Reshaping a nanobody against a glutathione-dependent peroxiredoxin

Our target is a glutathione-dependent peroxiredoxin from Devosiaceae: MALDVGSKVPSTKVKLVNAEGVKDIDFADLVAQGTSVIFAVPGAFTSTCHLNHMPGYIGHSADFKDAGVDRILCLSVNDHYVMQHWGEQTGALGFVDLIADGNADLAKALKLDKDFSAAGFGTRYVRSSLLVKDGVISHVEIETVPGEVVVSGAPHMLEEAKKNQ

Our starting binder is a nanobody of 122 residues: EVQLVESGGGVVQPGGSLRLSCAASGFTSGRLVDYWYRQAAGIERELIASILADGDLVYVDSVKGRFTISRDNSENTMYLQMNSLRAEDTGLYYCARVIIPPRKGAKPELYWGQGTLVTVSS

The two are predicted to dock like this:
């Protein structure tokens, strides 16, 4: 069960991957000011993530900016080498910043971690999305059907971002 | 410099077909992600079809099996073939393109077309 709406985003060290490269950051500091739309994926390059979830947020990036969203973030437990290559392959860098949560520390802190060992993935994010305003979680969506992007997808989260203006 | 211009919209009866074109002009170098969106009146525009940078084709369920996205690189044009059209397909159709530069560190850019209207009615 994810953190409740109204919770402050916990302080967690992760790697930020964007068009300028890779750097160590505190996730709470990253989202402390402004509005962030955040989507979490079970893994870079995996079928639904690669074919649907990421392309949807890239394609709607201008709509989020128009709605007052300051940043779009993608969370995964993949290391920063995988996340950087995935960002390059999808064309995400410049529209969506990637968070390499390689030890799943942020996934656990957000209570979005799930055991995918049966699929050979280990601990990963459940497919989900968050809206964070000034460091506080204002909306949470978690997918209940494996392989589907419905409530955590860009169209739905854009509607939610517009409500929280 | 880069411009996308849609064409091929019009009025068509249910069950009919249309082919939309999106002609790109300007200097393009790098890998491409191509998109088609539609926007019905009073609704947020929705992404309906994509050609990903690796060439994979992606469709939303409502158009899968009826619409086909394609690209002719020699003409610098992407297409949306729309078959078995329904009233709910009525809307303004936009193409969009992300250009991923070949140089590492250069930022991808997103370009939009102006839209072409498709009306499906008796």
């Amino acid at each position: 069960m994810a953190l409740d709406v109204g919770s402050k985003v916990p302080s967690t060290k992760v790697k930020l991957v964007n068009a300028e490269g890779v750097k160590d950051i505190d996730f709470a500091d990253l989202v402390a000011q402004g509005t962030s739309v955040i989507f979490a994926v079970p893994g870079a390059f995996t079928s639904t993530c690669h074919l649907n979830h990421m392309p949807g947020y890239i394609g709607h990036s201008a709509d989020f900016k128009d709605a007052g969203v300051d940043r779009i973030l993608c969370l995964s437990v993949n290391d920063h080498y995988v996340m950087q290559h995935w960002g390059e392959q999808t064309g995400a860098l410049g529209f969506v910043d990637l968070i390499a949560d390689g030890n799943a520390d942020l996934a656990k802190a957000l209570k979005l971690d799930k055991d995918f060992s049966a699929a050979g993935f280990g601990t990963r994010y459940v497919r989900s999305s968050l809206l964070v305003k000034d460091g506080v979680i204002s909306h949470v969506e978690i997918e209940t059907v494996p392989g589907e992007v419905v409530v955590s997808g860009a169209p739905h989260m854009l509607e939610e971002a517009k409500k929280n203006q | 410099e880069v411009q996308l211009v849609e064409s091929g919209g019009g009025v068509v009866q249910p069950g009919g077909s249309l082919r939309l074109s999106c002609a790109a002009s300007g200097f393009t170098s790098g890998r491409l992600v191509d998109y088609w969106y539609r926007q019905a009146a009073g609704i947020e525009r929705e992404l309906i079809a994509s050609i990903l940078a690796d060439g994979d084709l992606v469709y939303v369920d409502s158009v899968k099996g009826r619409f086909t996205i394609s690209r002719d690189n020699s003409e610098n044009t992407m297409y949306l073939q729309m078959n078995s059209l329904r009233a709910e397909d009525t809307g303004l159709y936009y193409c969009a393109r992300v250009i991923i530069p070949p140089r590492k560190g250069a930022k991808p850019e997103l370009y939009w077309g102006q839209g072409t209207l498709v009306t499906v009615s008796s």

The site is largely helical. The binder's CDR2 meets target His50 and Leu51, its framework lies over target Pro55 and Gly59, and its CDR3 covers target Gly91, Leu93 and Phe95. Numbering is sequential along each chain, with no antibody scheme.

Every structure and binding outcome here is a computer prediction rather than a measurement. Each candidate is made by editing the best binder so far, which we call the template.

We begin with Val58→Glu in CDR2, where valine rests against target Leu51. Predicted affinity rises, and this becomes the template. The glutamate hydrogen bonds to target His50, a polar partner that probably explains the gain, though contacts also shift elsewhere and binder Arg45 loses its salt bridge to target Asp63.

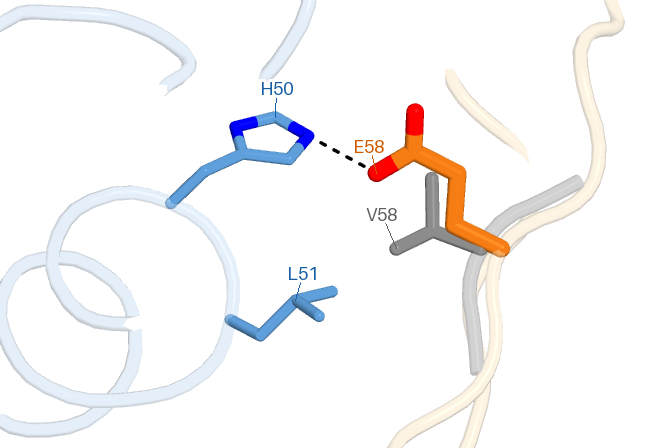
Val58→Glu, with the old side chain gray, the new one orange, and target His50 and Leu51 blue. Only one of the repeated predictions is pictured each time, with dashes for its possible hydrogen bonds; the description keeps to bonds found in a majority of the models.

Next comes Tyr59→Gly + Val98→Tyr. The original tyrosine grazes target Leu51, and the valine, in CDR3, sits on target Gly91 and Phe95. In the prediction, this looks like a far worse binder than the template. No reliable pose emerges, so we can only guess at crowding in CDR3 or a loosened CDR2.

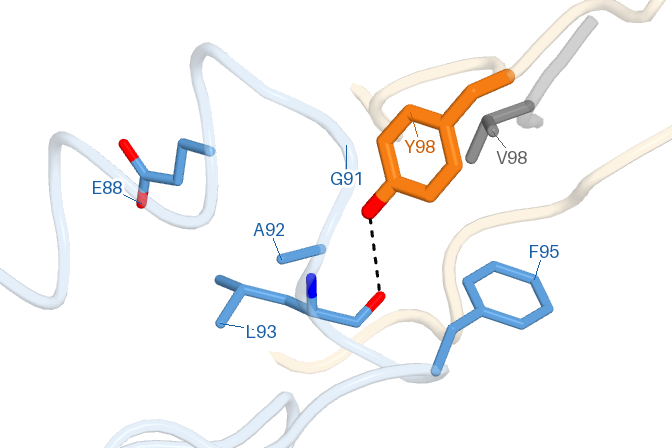
Val98→Tyr near target Glu88, Gly91, Ala92, Leu93 and Phe95.

In Leu32→Tyr + Ala106→Ser, the CDR1 leucine has no lasting target contact, and the CDR3 alanine only brushes target Ala19. The computed verdict is strongly unfavorable. Neither replacement gains a contact, and binder Leu52 leaves target Gln89, which hardly explains so large a drop.

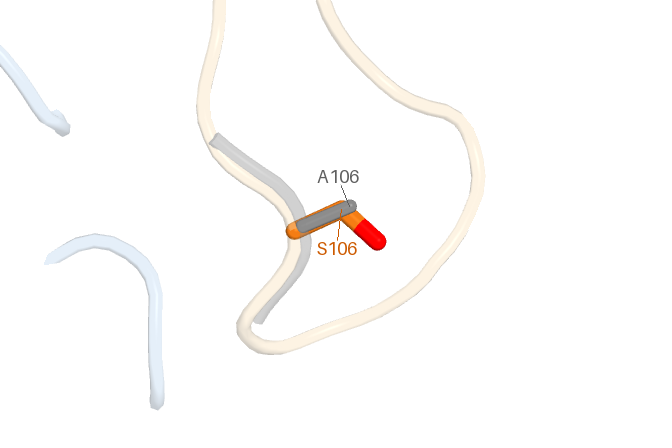
Ala106→Ser, with no target residue close enough to draw.

Now take Ala53→Thr in CDR2. The alanine lies against target Gln89, and their backbones share a hydrogen bond. If you make this edit, predicted binding falls sharply. Threonine still touches that glutamine, but the backbone bond goes, as does the bond from binder Glu58 to target His50. A branched side chain may push this close-fitting loop out of register.

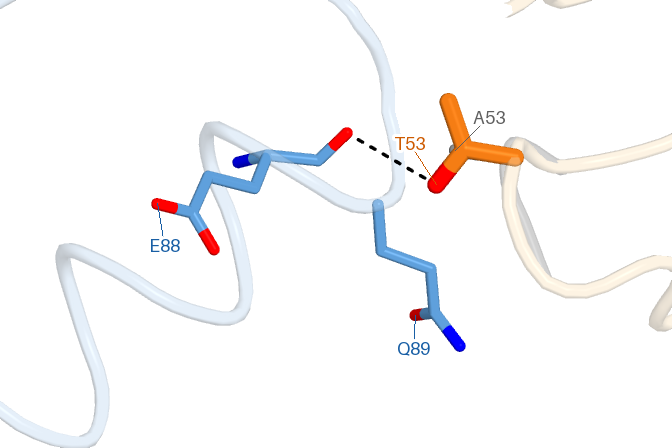
Ala53→Thr beside target Glu88 and Gln89.

Asp54→Glu + Pro108→Met changes two loops. The aspartate touches target Gln89 and bonds to it through the backbone, while the proline covers target Leu93, Gly94 and Phe95. In this binder, the pair greatly reduces modelled binding. Glutamate adds a hydrogen bond to target Gln89, but methionine keeps only target Leu93. The lost packing may be responsible, though we cannot separate the edits.

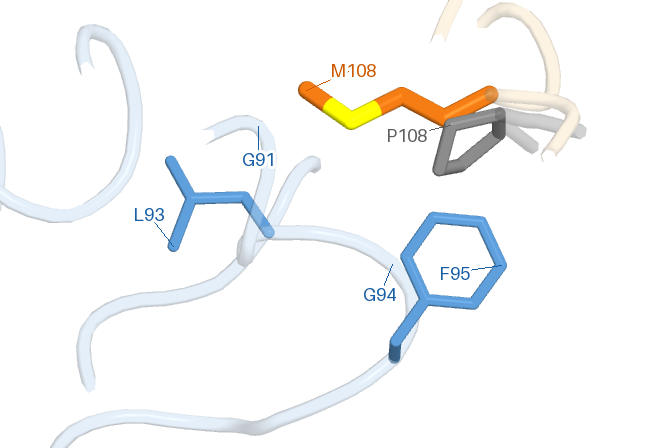
Pro108→Met with target Gly91, Leu93, Gly94 and Phe95.

Leu110→Val shortens a CDR3 side chain that leans on target Phe95. Predicted affinity drops steeply. Valine still reaches that ring, so the contacts offer little explanation; perhaps it fills the space less fully.

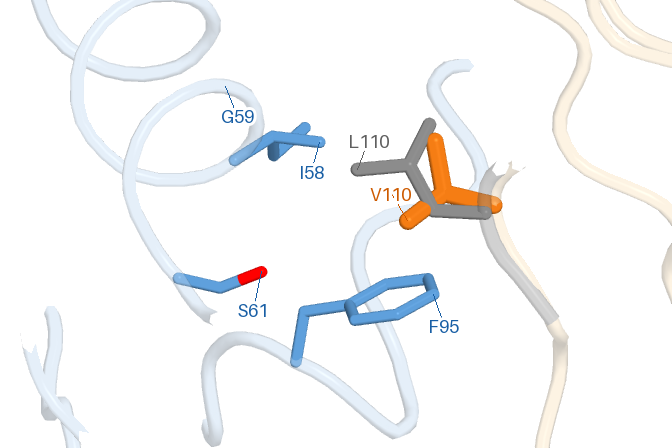
Leu110→Val with target Ile58, Gly59, Ser61 and Phe95.

Val98→Ile adds one carbon to the side chain over target Gly91 and Phe95. The affinity prediction comes back higher, and we have a new template. Isoleucine keeps both contacts, and binder Leu110 now reaches target Ile58. The extra carbon plausibly tightens this hydrophobic cluster.

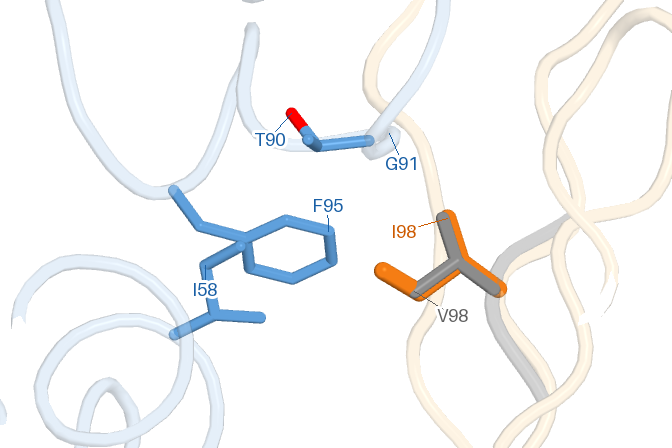
Val98→Ile among target Ile58, Thr90, Gly91 and Phe95.

Val33→Leu also adds a carbon, in CDR1, where valine meets target Thr90. This candidate is predicted to be a much poorer binder than the template. Leucine keeps the contact, but binder Tyr37 and Ala53 lose their hydrogen bonds to the backbones of target Pro55 and Gln89, respectively. The longer side chain may wedge the surfaces apart.

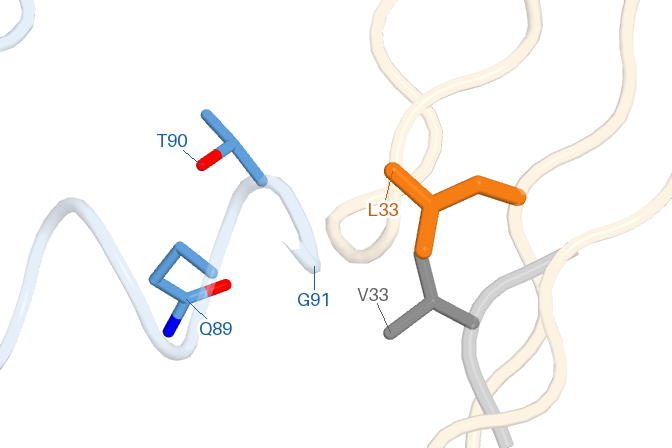
Val33→Leu beside target Gln89, Thr90 and Gly91.

With Glu58→Leu, we replace the glutamate bonded to target His50. The modelled verdict is heavily unfavorable. Leucine touches target His50 and Leu51, but its side chain cannot hydrogen bond, which suggests that greasy contact is a poor substitute here.

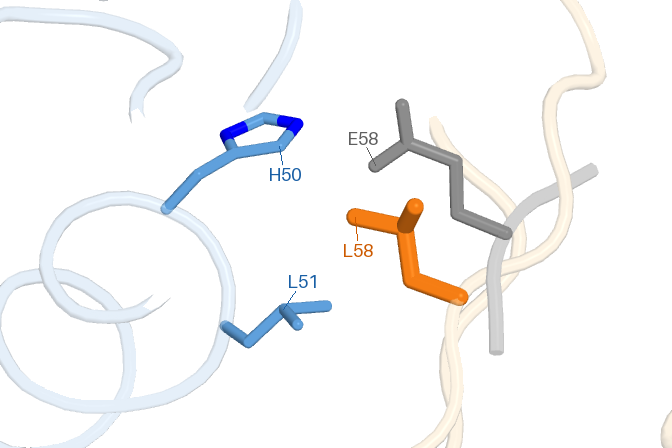
Glu58→Leu with target His50 and Leu51.

Asp54→Val returns to the aspartate lying against target Gln89. Make this edit, and expected binding goes down. Both the packing and the backbone bond survive, so the contacts don't explain it. Valine may simply suit this loop's shape or polar surroundings less well.

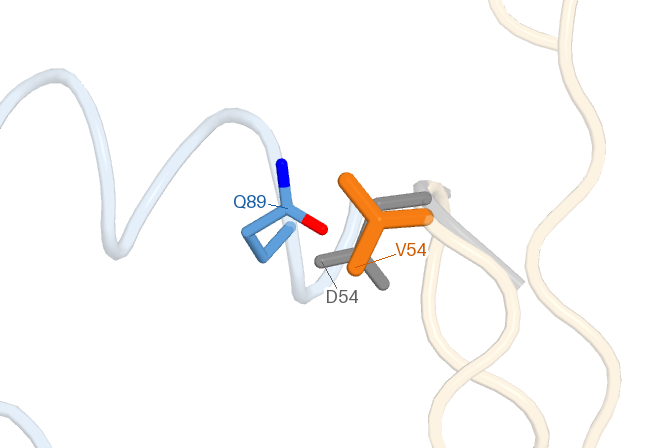
Asp54→Val beside target Gln89.

Leu110→Phe puts a ring where leucine touches target Ile58 and Phe95. In this binder, it leaves predicted binding about the same, and the template stays. Phenylalanine keeps both partners and adds target Gly59, so there seems to be room for bulk but little reward.

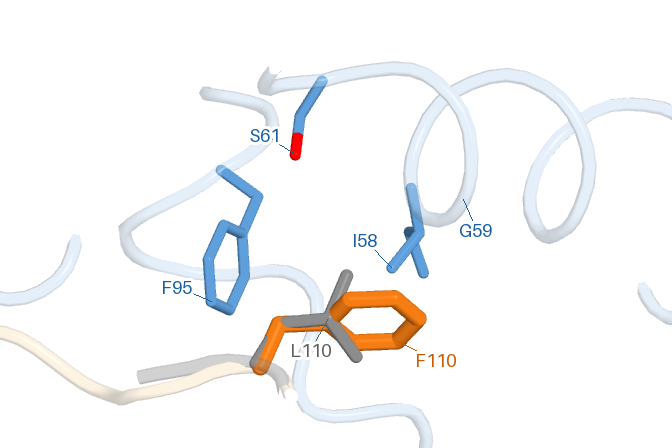
Leu110→Phe with target Ile58, Gly59, Ser61 and Phe95.

Then we have Tyr59→Lys, at the tyrosine that skims target Leu51. Predicted affinity falls a long way. Lysine finds no steady partner, and contacts rearrange elsewhere, with binder Leu47 leaving target Leu51. Both candidates lacking this tyrosine fare badly, so it may support the shape of CDR2.

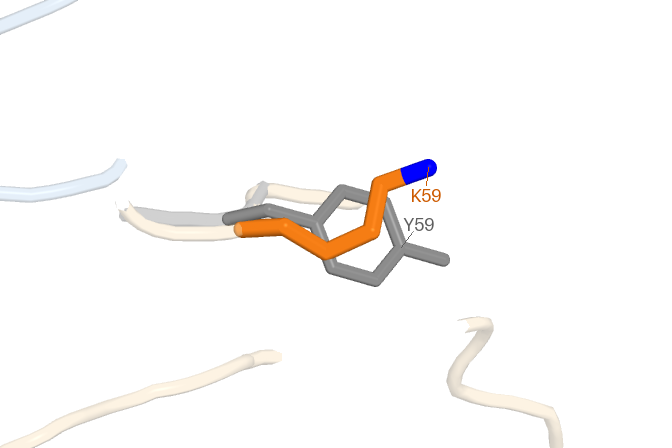
Tyr59→Lys, with no target residue near enough to show.

Asp54→Ser puts a smaller polar residue where aspartate meets target Gln89. The affinity prediction is essentially flat, so we keep the template. Serine retains the backbone bond and trades packing for another hydrogen bond to that glutamine, apparently an even exchange.

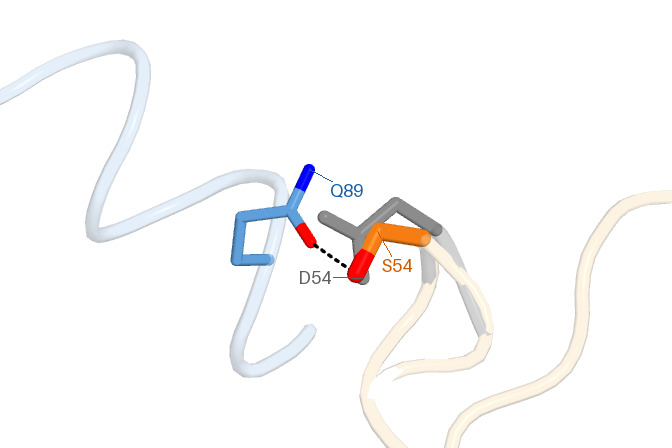
Asp54→Ser beside target Gln89.

Glu109→Asp shortens a CDR3 residue in glancing contact with target Phe95. As modelled, it looks neither better nor worse than the template, and is not carried forward. Aspartate keeps the charge and the marginal contact, which probably explains the indifference.

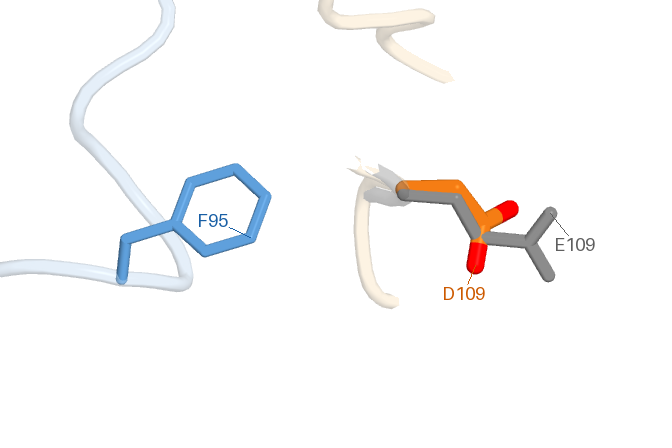
Glu109→Asp near target Phe95.

Consider Asp54→Gly + Pro108→Tyr. The aspartate sits against target Gln89, and in this template the proline touches target Gly94 and Phe95. The computed verdict is favorable, and both edits enter the template. Glycine preserves the backbone bond, while tyrosine spreads across target Ala19, Gly91, Leu93, Gly94 and Phe95. That coverage may outweigh losses elsewhere, including binder Gly105's backbone bond with target Ala19, but neither edit is tested alone.

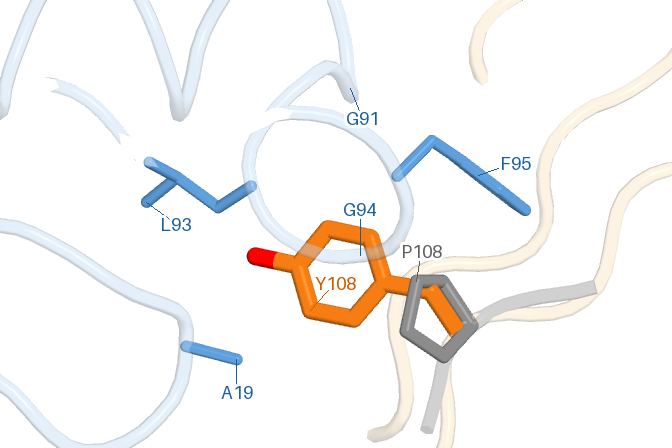
Pro108→Tyr with target Ala19, Gly91, Leu93, Gly94 and Phe95.

Glu58→Arg reverses the charge of the residue bonded to target His50. If you make this edit, predicted binding plunges. Arginine still touches the histidine, but the hydrogen bond disappears. As with leucine, the likely problem is a side chain that cannot accept that bond.

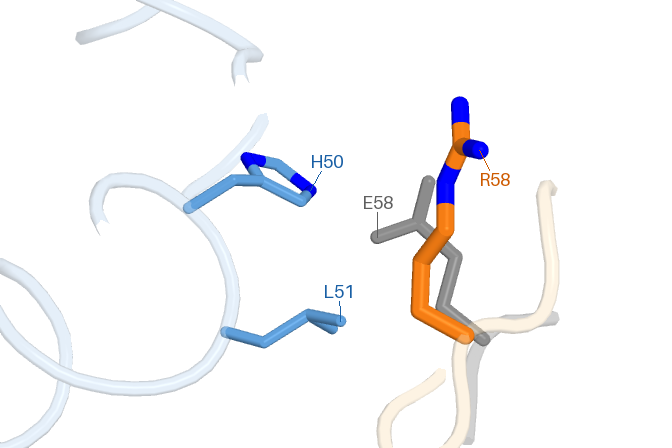
Glu58→Arg with target His50 and Leu51.

In Tyr35→Ser + Leu52→Asn, the tyrosine bonds to the backbone of target Thr90, and the leucine rests on target His50 and Gln89. In this binder, the pair scarcely alters predicted binding, and the template stands. Serine has no stable contact, and binder Tyr37 loses its bond to target Pro55, but asparagine hydrogen bonds to target Gln89. Gains and losses may cancel.

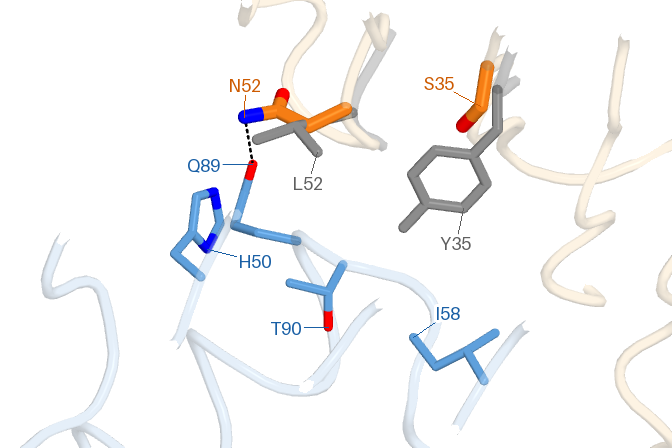
Tyr35→Ser + Leu52→Asn with target His50, Ile58, Gln89 and Thr90.

The best design therefore carries Asp54→Gly + Val58→Glu + Val98→Ile + Pro108→Tyr. It has a confidently modelled interface and is predicted to bind far better than the start.

Here is its sequence: EVQLVESGGGVVQPGGSLRLSCAASGFTSGRLVDYWYRQAAGIERELIASILAGGDLEYVDSVKGRFTISRDNSENTMYLQMNSLRAEDTGLYYCARIIIPPRKGAKYELYWGQGTLVTVSS

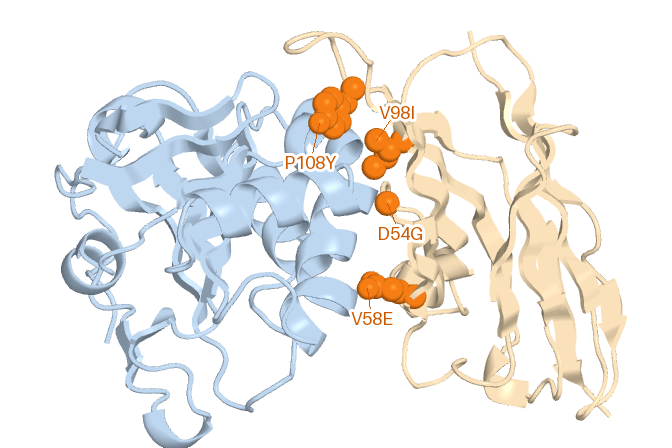
The final complex, with the target pale blue, the binder pale orange, and side chains that differ from the start as orange spheres.

So what does this target want? Around target Gly91 and Phe95, the predictions favor a broad hydrophobic face from CDR3: isoleucines at binder 98 and 100, leucine or phenylalanine rather than valine at 110, and tyrosine at 108, at least alongside glycine at 54. At target His50, they favor a hydrogen bond acceptor, with glutamate at binder 58 preferred over valine, leucine or arginine.

Along target Gln89 and Thr90, they favor a close backbone approach, with valine at binder 33, alanine at 53, and a small or polar residue at 54. The binder's framework Tyr37 and Leu47, never edited here, cover target Leu51, Pro55 and Gly59. And the predictions argue against extra bulk at binder 33 or 53, valine at 54, and replacing binder Tyr59, however little of the target it touches.